Interviewer: The target is a bacterial Activator of Hsp90 ATPase homologue 1/2-like C-terminal domain-containing protein: MENSIHINTNIPAEPESVWQAITNPEHLNQIFEELQCHCEWTVGTKIQFTRQQDEHDLVVEKGEVIRVSAQNLLEYTSFPTQMGIEDDLENYIVVCYILLDNYDGTTHLSITQKGYNYVEGGLDRYIAAQKSWKKYLPKLIEHASNLNIKSKA

The starting binder is a nanobody, numbered sequentially along its chain: QVQLVESGGGLVQAGGSLRLSCAASGFTDDIPSTYWYRQAPGKEREWVAAIPESSGTPRYADSVKGRFTISRDNAKNTVYLQMNSLKPEDTAVYYCNVLVQIGPTMYVGYWGQGTQVTVSA

Computed backbone of the complex, before any changes:
Amino acid sequence: MENSIHINTNIPAEPESVWQAITNPEHLNQIFEELQCHCEWTVGTKIQFTRQQDEHDLVVEKGEVIRVSAQNLLEYTSFPTQMGIEDDLENYIVVCYILLDNYDGTTHLSITQKGYNYVEGGLDRYIAAQKSWKKYLPKLIEHASNLNIKSKA
Amino acid sequence: QVQLVESGGGLVQAGGSLRLSCAASGFTDDIPSTYWYRQAPGKEREWVAAIPESSGTPRYADSVKGRFTISRDNAKNTVYLQMNSLKPEDTAVYYCNVLVQIGPTMYVGYWGQGTQVTVSA
Repeated sequence: MENSIHINTNIPAEPESVWQAITNPEHLNQIFEELQCHCEWTVGTKIQFTRQQDEHDLVVEKGEVIRVSAQNLLEYTSFPTQMGIEDDLENYIVVCYILLDNYDGTTHLSITQKGYNYVEGGLDRYIAAQKSWKKYLPKLIEHASNLNIKSKA
Repeated sequence: QVQLVESGGGLVQAGGSLRLSCAASGFTDDIPSTYWYRQAPGKEREWVAAIPESSGTPRYADSVKGRFTISRDNAKNTVYLQMNSLKPEDTAVYYCNVLVQIGPTMYVGYWGQGTQVTVSA
């Protein structure tokens, strides 16, 4: 039995607005509350997510971009730097976002997170991810919808 | 602001017992998943025990299983490490670590300053 995140949802926003919500550092900061994203979103480049703590930027996640197709596909490896586990490739999971235009002003968003059965602390990371998406998926949807309204002005 | 204060370390003879405390402040809910680590001189920090935020089962490193017990008191926002049958090899600075989840793949770690445990032969 494989522990993996599979989320499928329709967002009342066009693909460009959804793409901005998952890639643009300003929007990620608002959705995930003080999160800073440092990534060019180019295949093979490193990604870092940081949060300011006590006047220092704390790295809370790092990884590497695997695939990117604007407004369609974003895939990257993910490692929780604060968890006290070894920074070895075997401890990285894979995060993938797929956007499909419904051609009615809405976007189908698929979120997958795979690899939990093969990493240290994987069960705990999987359970935490499920709980976290219950909190943050509604915020992502709402934020993308608000972006869509502003872009149509 | 989150603060973690470890206490309860000291000098003890082999076979003795100590109870470490990790008192947490600055959390609005019960203390999150909490870990004990230790670091002996010249060695890398190693994991000792974990207690999850919720109904999960505490976990222990093989080297301490059966001798150490981790527990929590949510009313006091404190996590304890009861250390029995202590050995000279348990000599280390013990650190409390709390992991706060801030996203689906992201955690913030808080660490205390550590408490020294010295086990004499």

Where do they meet?

Designer: The nanobody's CDR3 lies across target helix residues F32, A128, S132 and W133, strand residues V60 and E61, and loop residues Q82 and M83. All structures and binding outcomes here are computed, not measured.

Interviewer: The first step mutates the nanobody's CDR3: L to F at position 99 and Y to F at position 110. What do the original residues touch?

Designer: L99 rests on target Q82 and M83, and Y110 on target Q53. Predicted binding is sharply reduced, so the starting design remains the incumbent, the best so far. F99 keeps the same partners, while F110 only grazes Q53. Either extra bulk or the missing hydroxyl could be responsible.

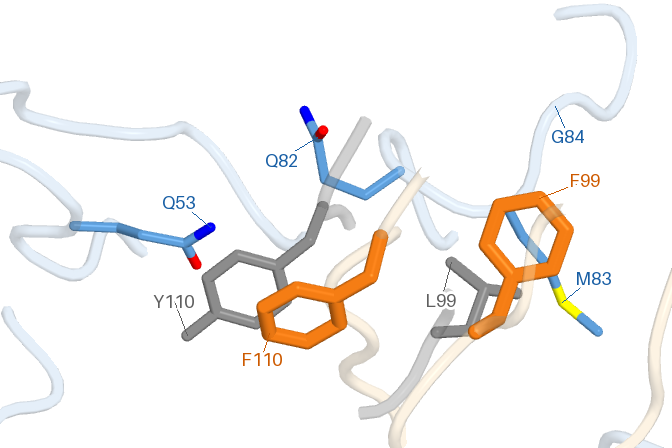
L to F at position 99 and Y to F at position 110 beside target Q53, Q82 and M83, with old side chains gray, new ones orange and target residues blue. These views use one predicted model apiece and draw its polar contacts as dashes; the description keeps to bonds found in a majority of the models.

Interviewer: What about S to Y at position 54, in CDR2?

Designer: S54 has no stable contact. The mutation is predicted to boost binding and is carried forward. Y54 lies against target D124, I127, A128 and K131, and the backbones of binder residues 53 to 55 now hydrogen-bond to D124. The ring probably anchors CDR2 on this helix, outweighing lost contacts with target F49 and Q53.

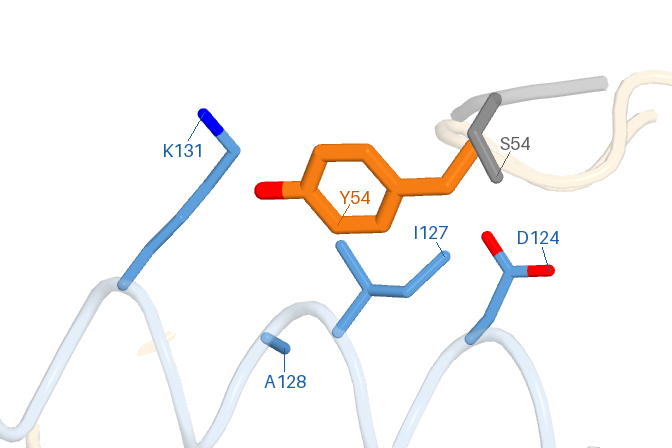
S to Y at position 54, old binder overlaid on the new pose, with target D124, I127, A128 and K131.

Interviewer: Next come E to G at position 53 and Y to F at position 54.

Designer: Both backbones bond to target D124, and Y54 covers the helix. This design ranks far lower and is dropped. F54 retains only target I127 and A128, and residues 53 to 55 all release D124. Glycine's flexibility or the lost hydroxyl may loosen the loop.

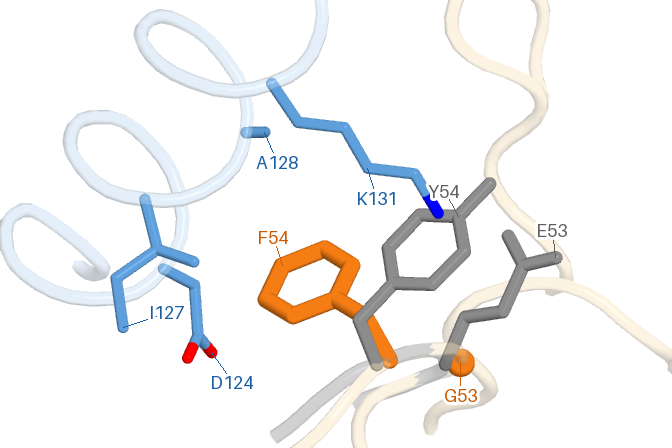
E to G at position 53 and Y to F at position 54, old binder overlaid on the new pose, with target D124, I127 and K131.

Interviewer: And E to Q at position 53 with P to L at position 104?

Designer: E53 has its backbone bond to target D124, and P104 nestles against target F32, S132 and W133. The modelled interface deteriorates badly, so the incumbent stays. No reliable pose emerges to explain why, though proline's compact ring may suit that aromatic patch.

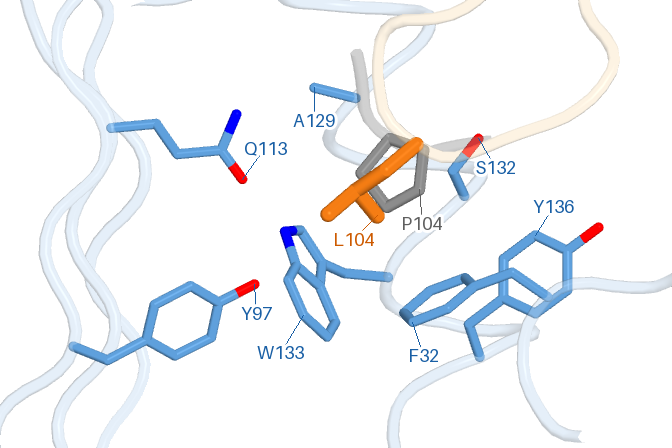
P to L at position 104, with target F32, S132 and W133.

Interviewer: How about S to Y at position 55 and T to K at position 105?

Designer: S55 hydrogen-bonds to target D124, and T105 to target E61. The pair is predicted to diminish binding greatly and is discarded. The nanobody's placement becomes uncertain, so crowding at these two small polar positions is only a guess.

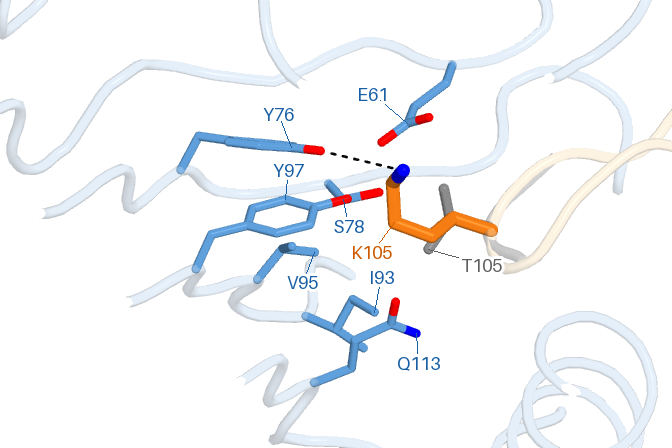
T to K at position 105, with target E61, Y76 and V95.

Interviewer: What does G to N at position 109 do?

Designer: G109 only brushes target Q82 in the incumbent. Predicted binding is essentially unchanged, and glycine stays. N109 hydrogen-bonds with target Q53 and Q82, but binder Y107 loses target M83. The new bonds may merely replace bonds to water.

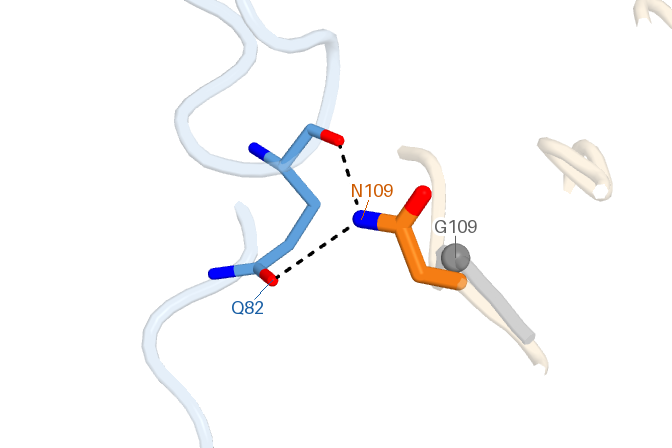
G to N at position 109, with target Q82.

Interviewer: Now take P to Y at position 52 and G to A at position 103.

Designer: P52 hardly reaches target D124, and G103's backbone bonds to target S132. The modelled interface improves, making this the incumbent. Y52 contacts target M83, G121 and D124 and hydrogen-bonds to E120, while A103 gives up the S132 bond. Tyrosine filling unused space is a plausible cause, but the mutations are not separated.

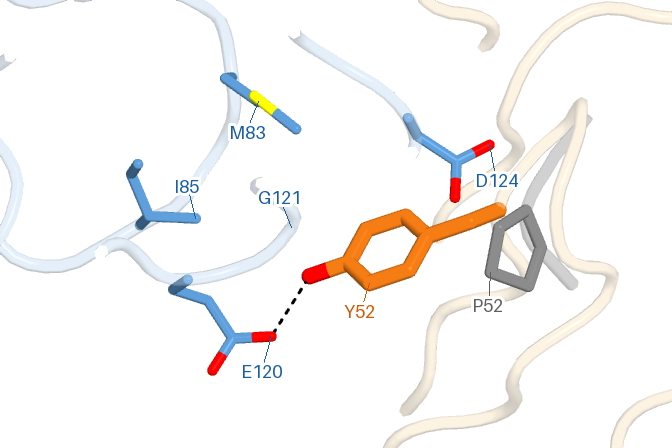
P to Y at position 52, with target M83, E120, G121 and D124.

Interviewer: What happens with T to R at position 105 and Y to L at position 107?

Designer: T105 bonds to target E61, and Y107 leans on target P80 and A128. The design is predicted to bind much more weakly and is set aside. R105 gains a salt bridge to E61 and bonds to target Y76 and Q113, but L107 trades its partners for target M83, and binder Q101 loses its bond to A128. Burying arginine or removing the ring may cost more than the new bonds return.

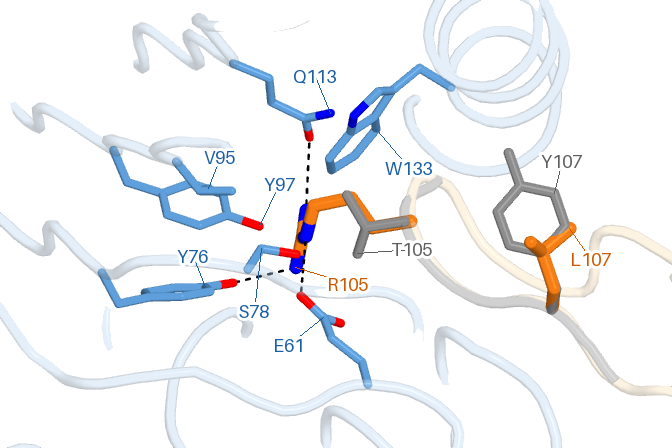
T to R at position 105 and Y to L at position 107, with target E61, Y76 and Q113.

Interviewer: Then Q to M at position 101 and V to Q at position 108?

Designer: Q101 bonds to the backbone of target A128, and V108 touches target L58. The result ranks about level, so the incumbent holds. M101 trades the bond for packing on target A128, A129 and S132, while Q108 bonds to target R51. Gains and losses may cancel.

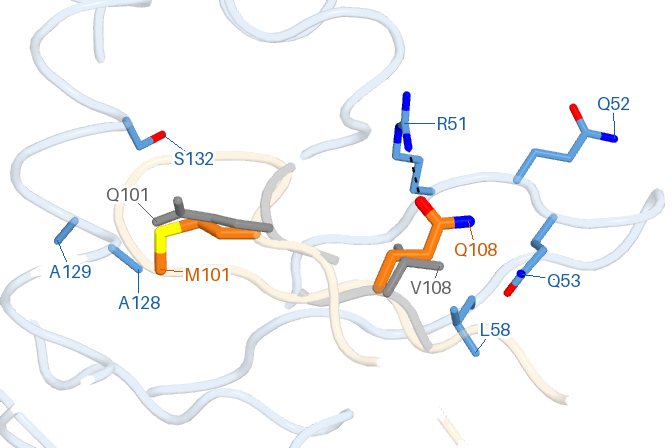
Q to M at position 101 and V to Q at position 108, with target R51, L58, A128 and S132.

Interviewer: Suppose we take S to F at position 55 and T to F at position 105.

Designer: The original hydroxyls bond to target D124 and E61, respectively. Predicted binding is heavily reduced, and neither mutation is kept. F55 reaches target L123 and I127, and F105 meets target E61, Y76, V95 and Q113. Both side-chain hydrogen bonds disappear, and greasy rings are probably poor neighbours for the two acids.

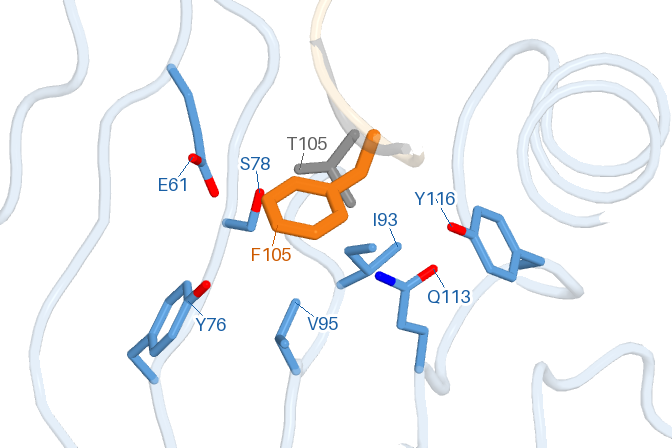
T to F at position 105, with target E61, Y76, V95 and Q113.

Interviewer: And Y to V at position 52 with T to H at position 105?

Designer: Y52 spans target M83, E120, G121 and D124, while T105 holds target E61. This ranks far below the incumbent, which stays. There is no trustworthy pose to interpret. Valine cannot match tyrosine's reach, and histidine may be too large.

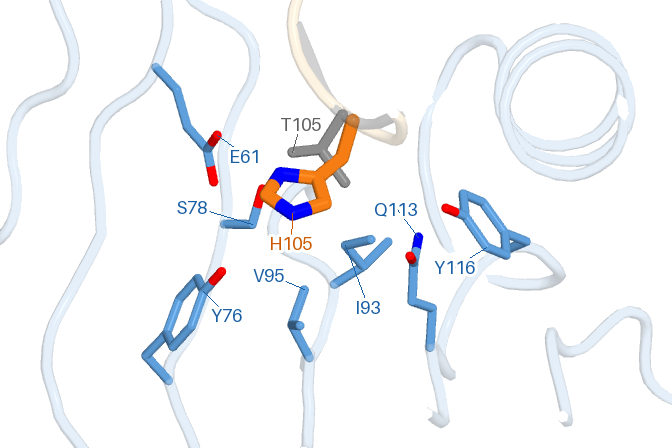
T to H at position 105, with target E61, Y76 and Q113.

Interviewer: What about Y to K at position 52 and Y to E at position 54?

Designer: Together these tyrosines cover the target from E120 to K131. The modelled interface deteriorates severely, so both are retained. K52 forms a salt bridge with target D124, but E54 touches only target I127, and the CDR2 backbone bonds to D124 vanish. Charge pairing seems a poor substitute for the two rings.

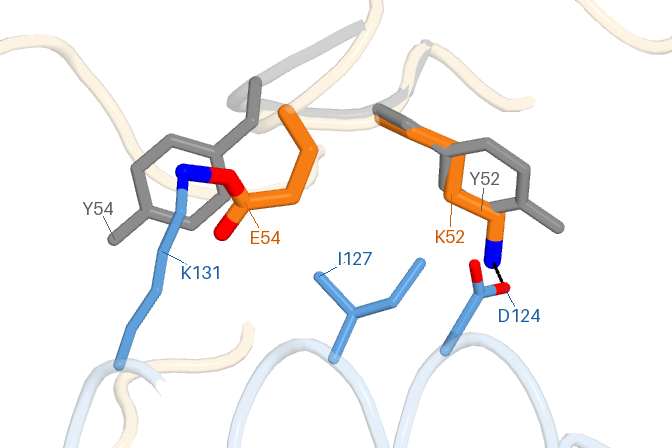
Y to K at position 52 and Y to E at position 54, old binder overlaid on the new pose, with target D124, I127 and K131.

Interviewer: Next, S to T at position 55 and L to V at position 99.

Designer: S55 bonds to target D124 through backbone and side chain, and L99 sits on target Q82 and M83. The design is predicted to bind more tightly and becomes the incumbent. T55 keeps the backbone bond and packs against target L123 and D124, while V99 preserves leucine's partners. Binder A103 and Y107 also settle onto target F32 and M83, respectively. Small branched side chains may fit more snugly, though neither earns the credit alone.

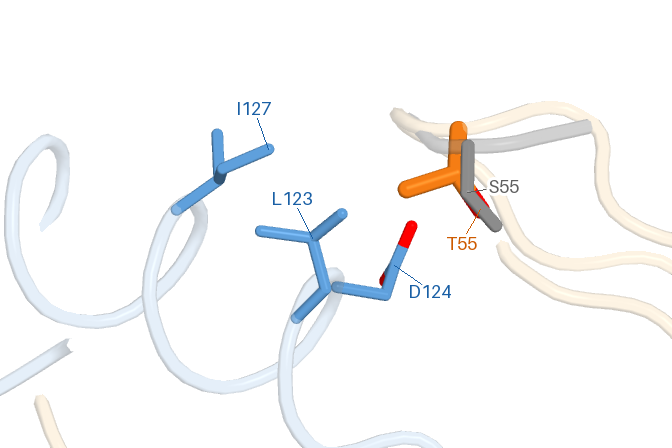
S to T at position 55, with target L123, D124 and I127.

Interviewer: How do R to Y at position 59 and M to F at position 106 fare?

Designer: R59 forms a salt bridge with target E120 and bonds to the backbone of target G84. M106 lies among target L35, F49, V60 and E61. The mutations are predicted to diminish binding steeply and are dropped. Y59 finds no lasting partner, binder Y52 loses its E120 bond, and F106 misses F49. The lost charge or the stiffer ring could each matter.

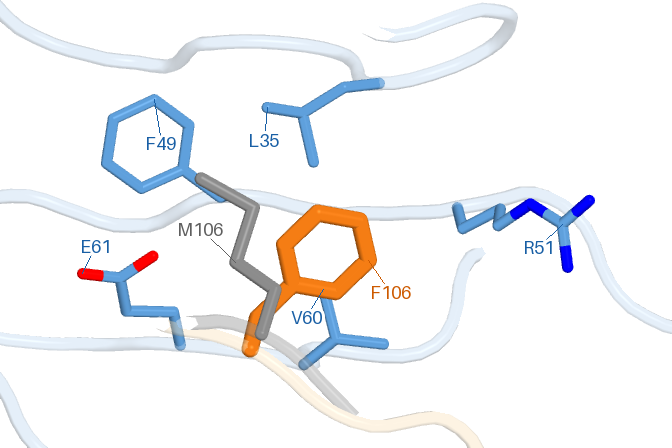
M to F at position 106, with target L35, F49, V60 and E61.

Interviewer: And V to T at position 100 with V to L at position 108?

Designer: V100 has no regular partner, and V108 only skims target R51, Q53, V60 and Q82. Predicted binding barely moves, leaving the incumbent in place. T100 and L108 remain similarly detached, which probably explains it.

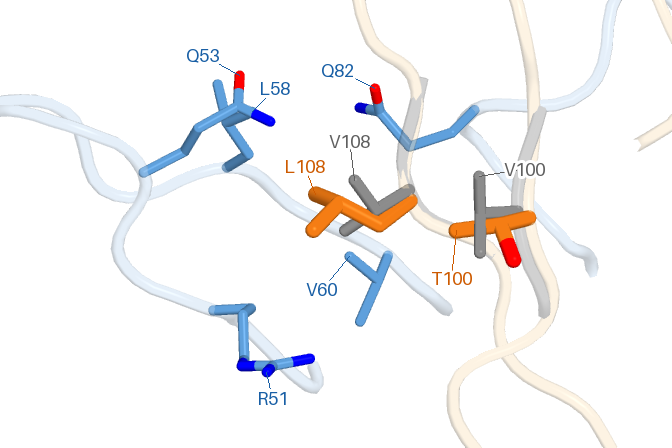
V to T at position 100 and V to L at position 108, with target Q53, L58, V60 and Q82.

Interviewer: What if V to L at position 108 comes with P to T at position 58?

Designer: V108 is peripheral, and binder P58 makes no consistent contact. The ranking is again about the same, and neither is adopted. L108 now rests on target V60, while T58 stays clear of the target. Both positions appear tolerant of these modest changes.

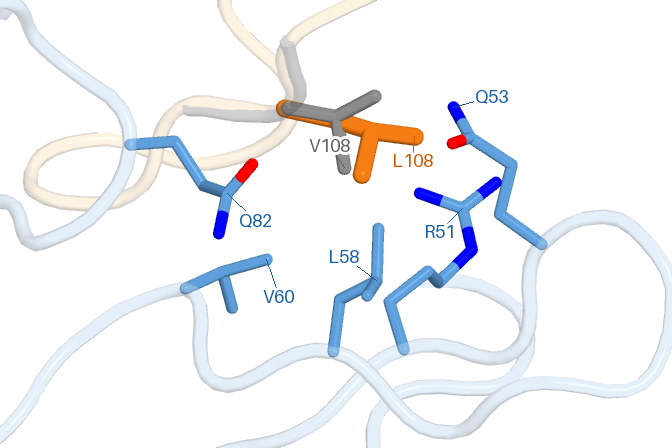
V to L at position 108, with target R51, L58 and V60.

Interviewer: Consider T to R at position 55 and Y to F at position 107.

Designer: T55 contacts target L123 and D124, and Y107 target P80 and M83. Predicted binding is greatly reduced, so the incumbent stands. R55 keeps L123 but loses D124 despite its opposite charge, while F107 adds target R125 and A128. Arginine may disturb the CDR2 anchor, although tyrosine's missing hydroxyl could also count.

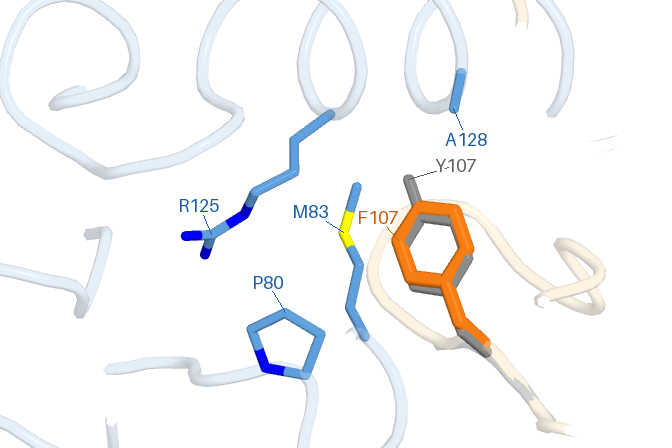
Y to F at position 107, with target P80, M83, R125 and A128.

Interviewer: What about P to G at position 104 and Y to A at position 110?

Designer: P104 sits against target F32, S132 and W133, while Y110 just grazes target Q53. The design ranks much lower and is discarded. G104 scarcely reaches S132, A110 has no stable contact, and binder V99 leaves target Q82 and M83. CDR3 probably loses both packing and shape.

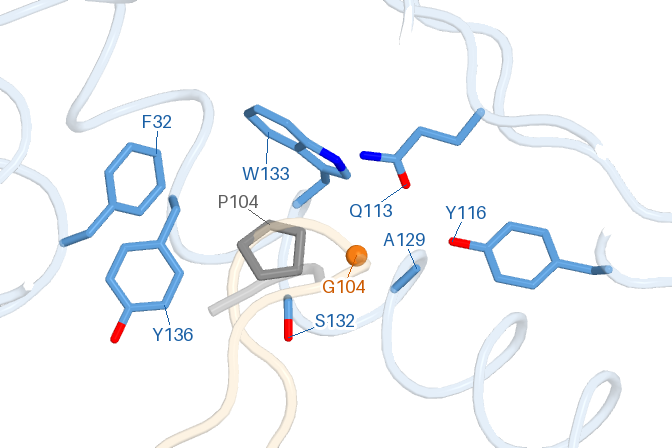
P to G at position 104, with target F32, S132 and W133.

Interviewer: Which design is best overall?

Designer: The incumbent from step 13, carrying Y52, Y54, T55, V99 and A103. It ranks far higher than the start, with a confidently predicted interface: QVQLVESGGGLVQAGGSLRLSCAASGFTDDIPSTYWYRQAPGKEREWVAAIYEYTGTPRYADSVKGRFTISRDNAKNTVYLQMNSLKPEDTAVYYCNVVVQIAPTMYVGYWGQGTQVTVSA

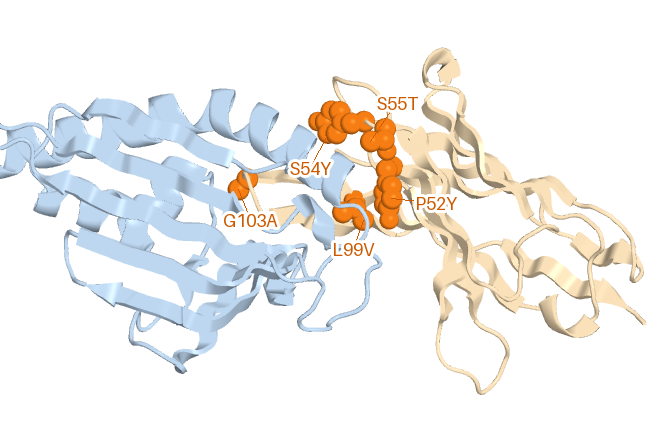
The final complex, target pale blue and binder pale orange, with side chains that differ from the start as orange spheres.

Interviewer: So what does this target want from a binder?

Designer: The predictions favor a grip by both CDR2 and CDR3. In CDR2, they favor tyrosines at 52 and 54 along the target's helix, a small hydroxyl-bearing residue at 55, backbone bonds to target D124, and arginine at 59 facing target E120. Y54 is the one gain isolated by a single mutation.

In CDR3, they favor a compact aliphatic residue at 99 against target Q82 and M83, proline at 104 against F32 and W133, threonine at 105 for E61, flexible methionine at 106 by L35 and F49, and tyrosine at 107 on P80. Binder positions 58, 100, 101, 108 and 109 seem more forgiving.

The predictions argue against large residues at 55 or 105, even with complementary charge, and against replacing the tyrosines at 52, 54, 107 or 110. Those warnings come from paired mutations, so individual blame remains uncertain.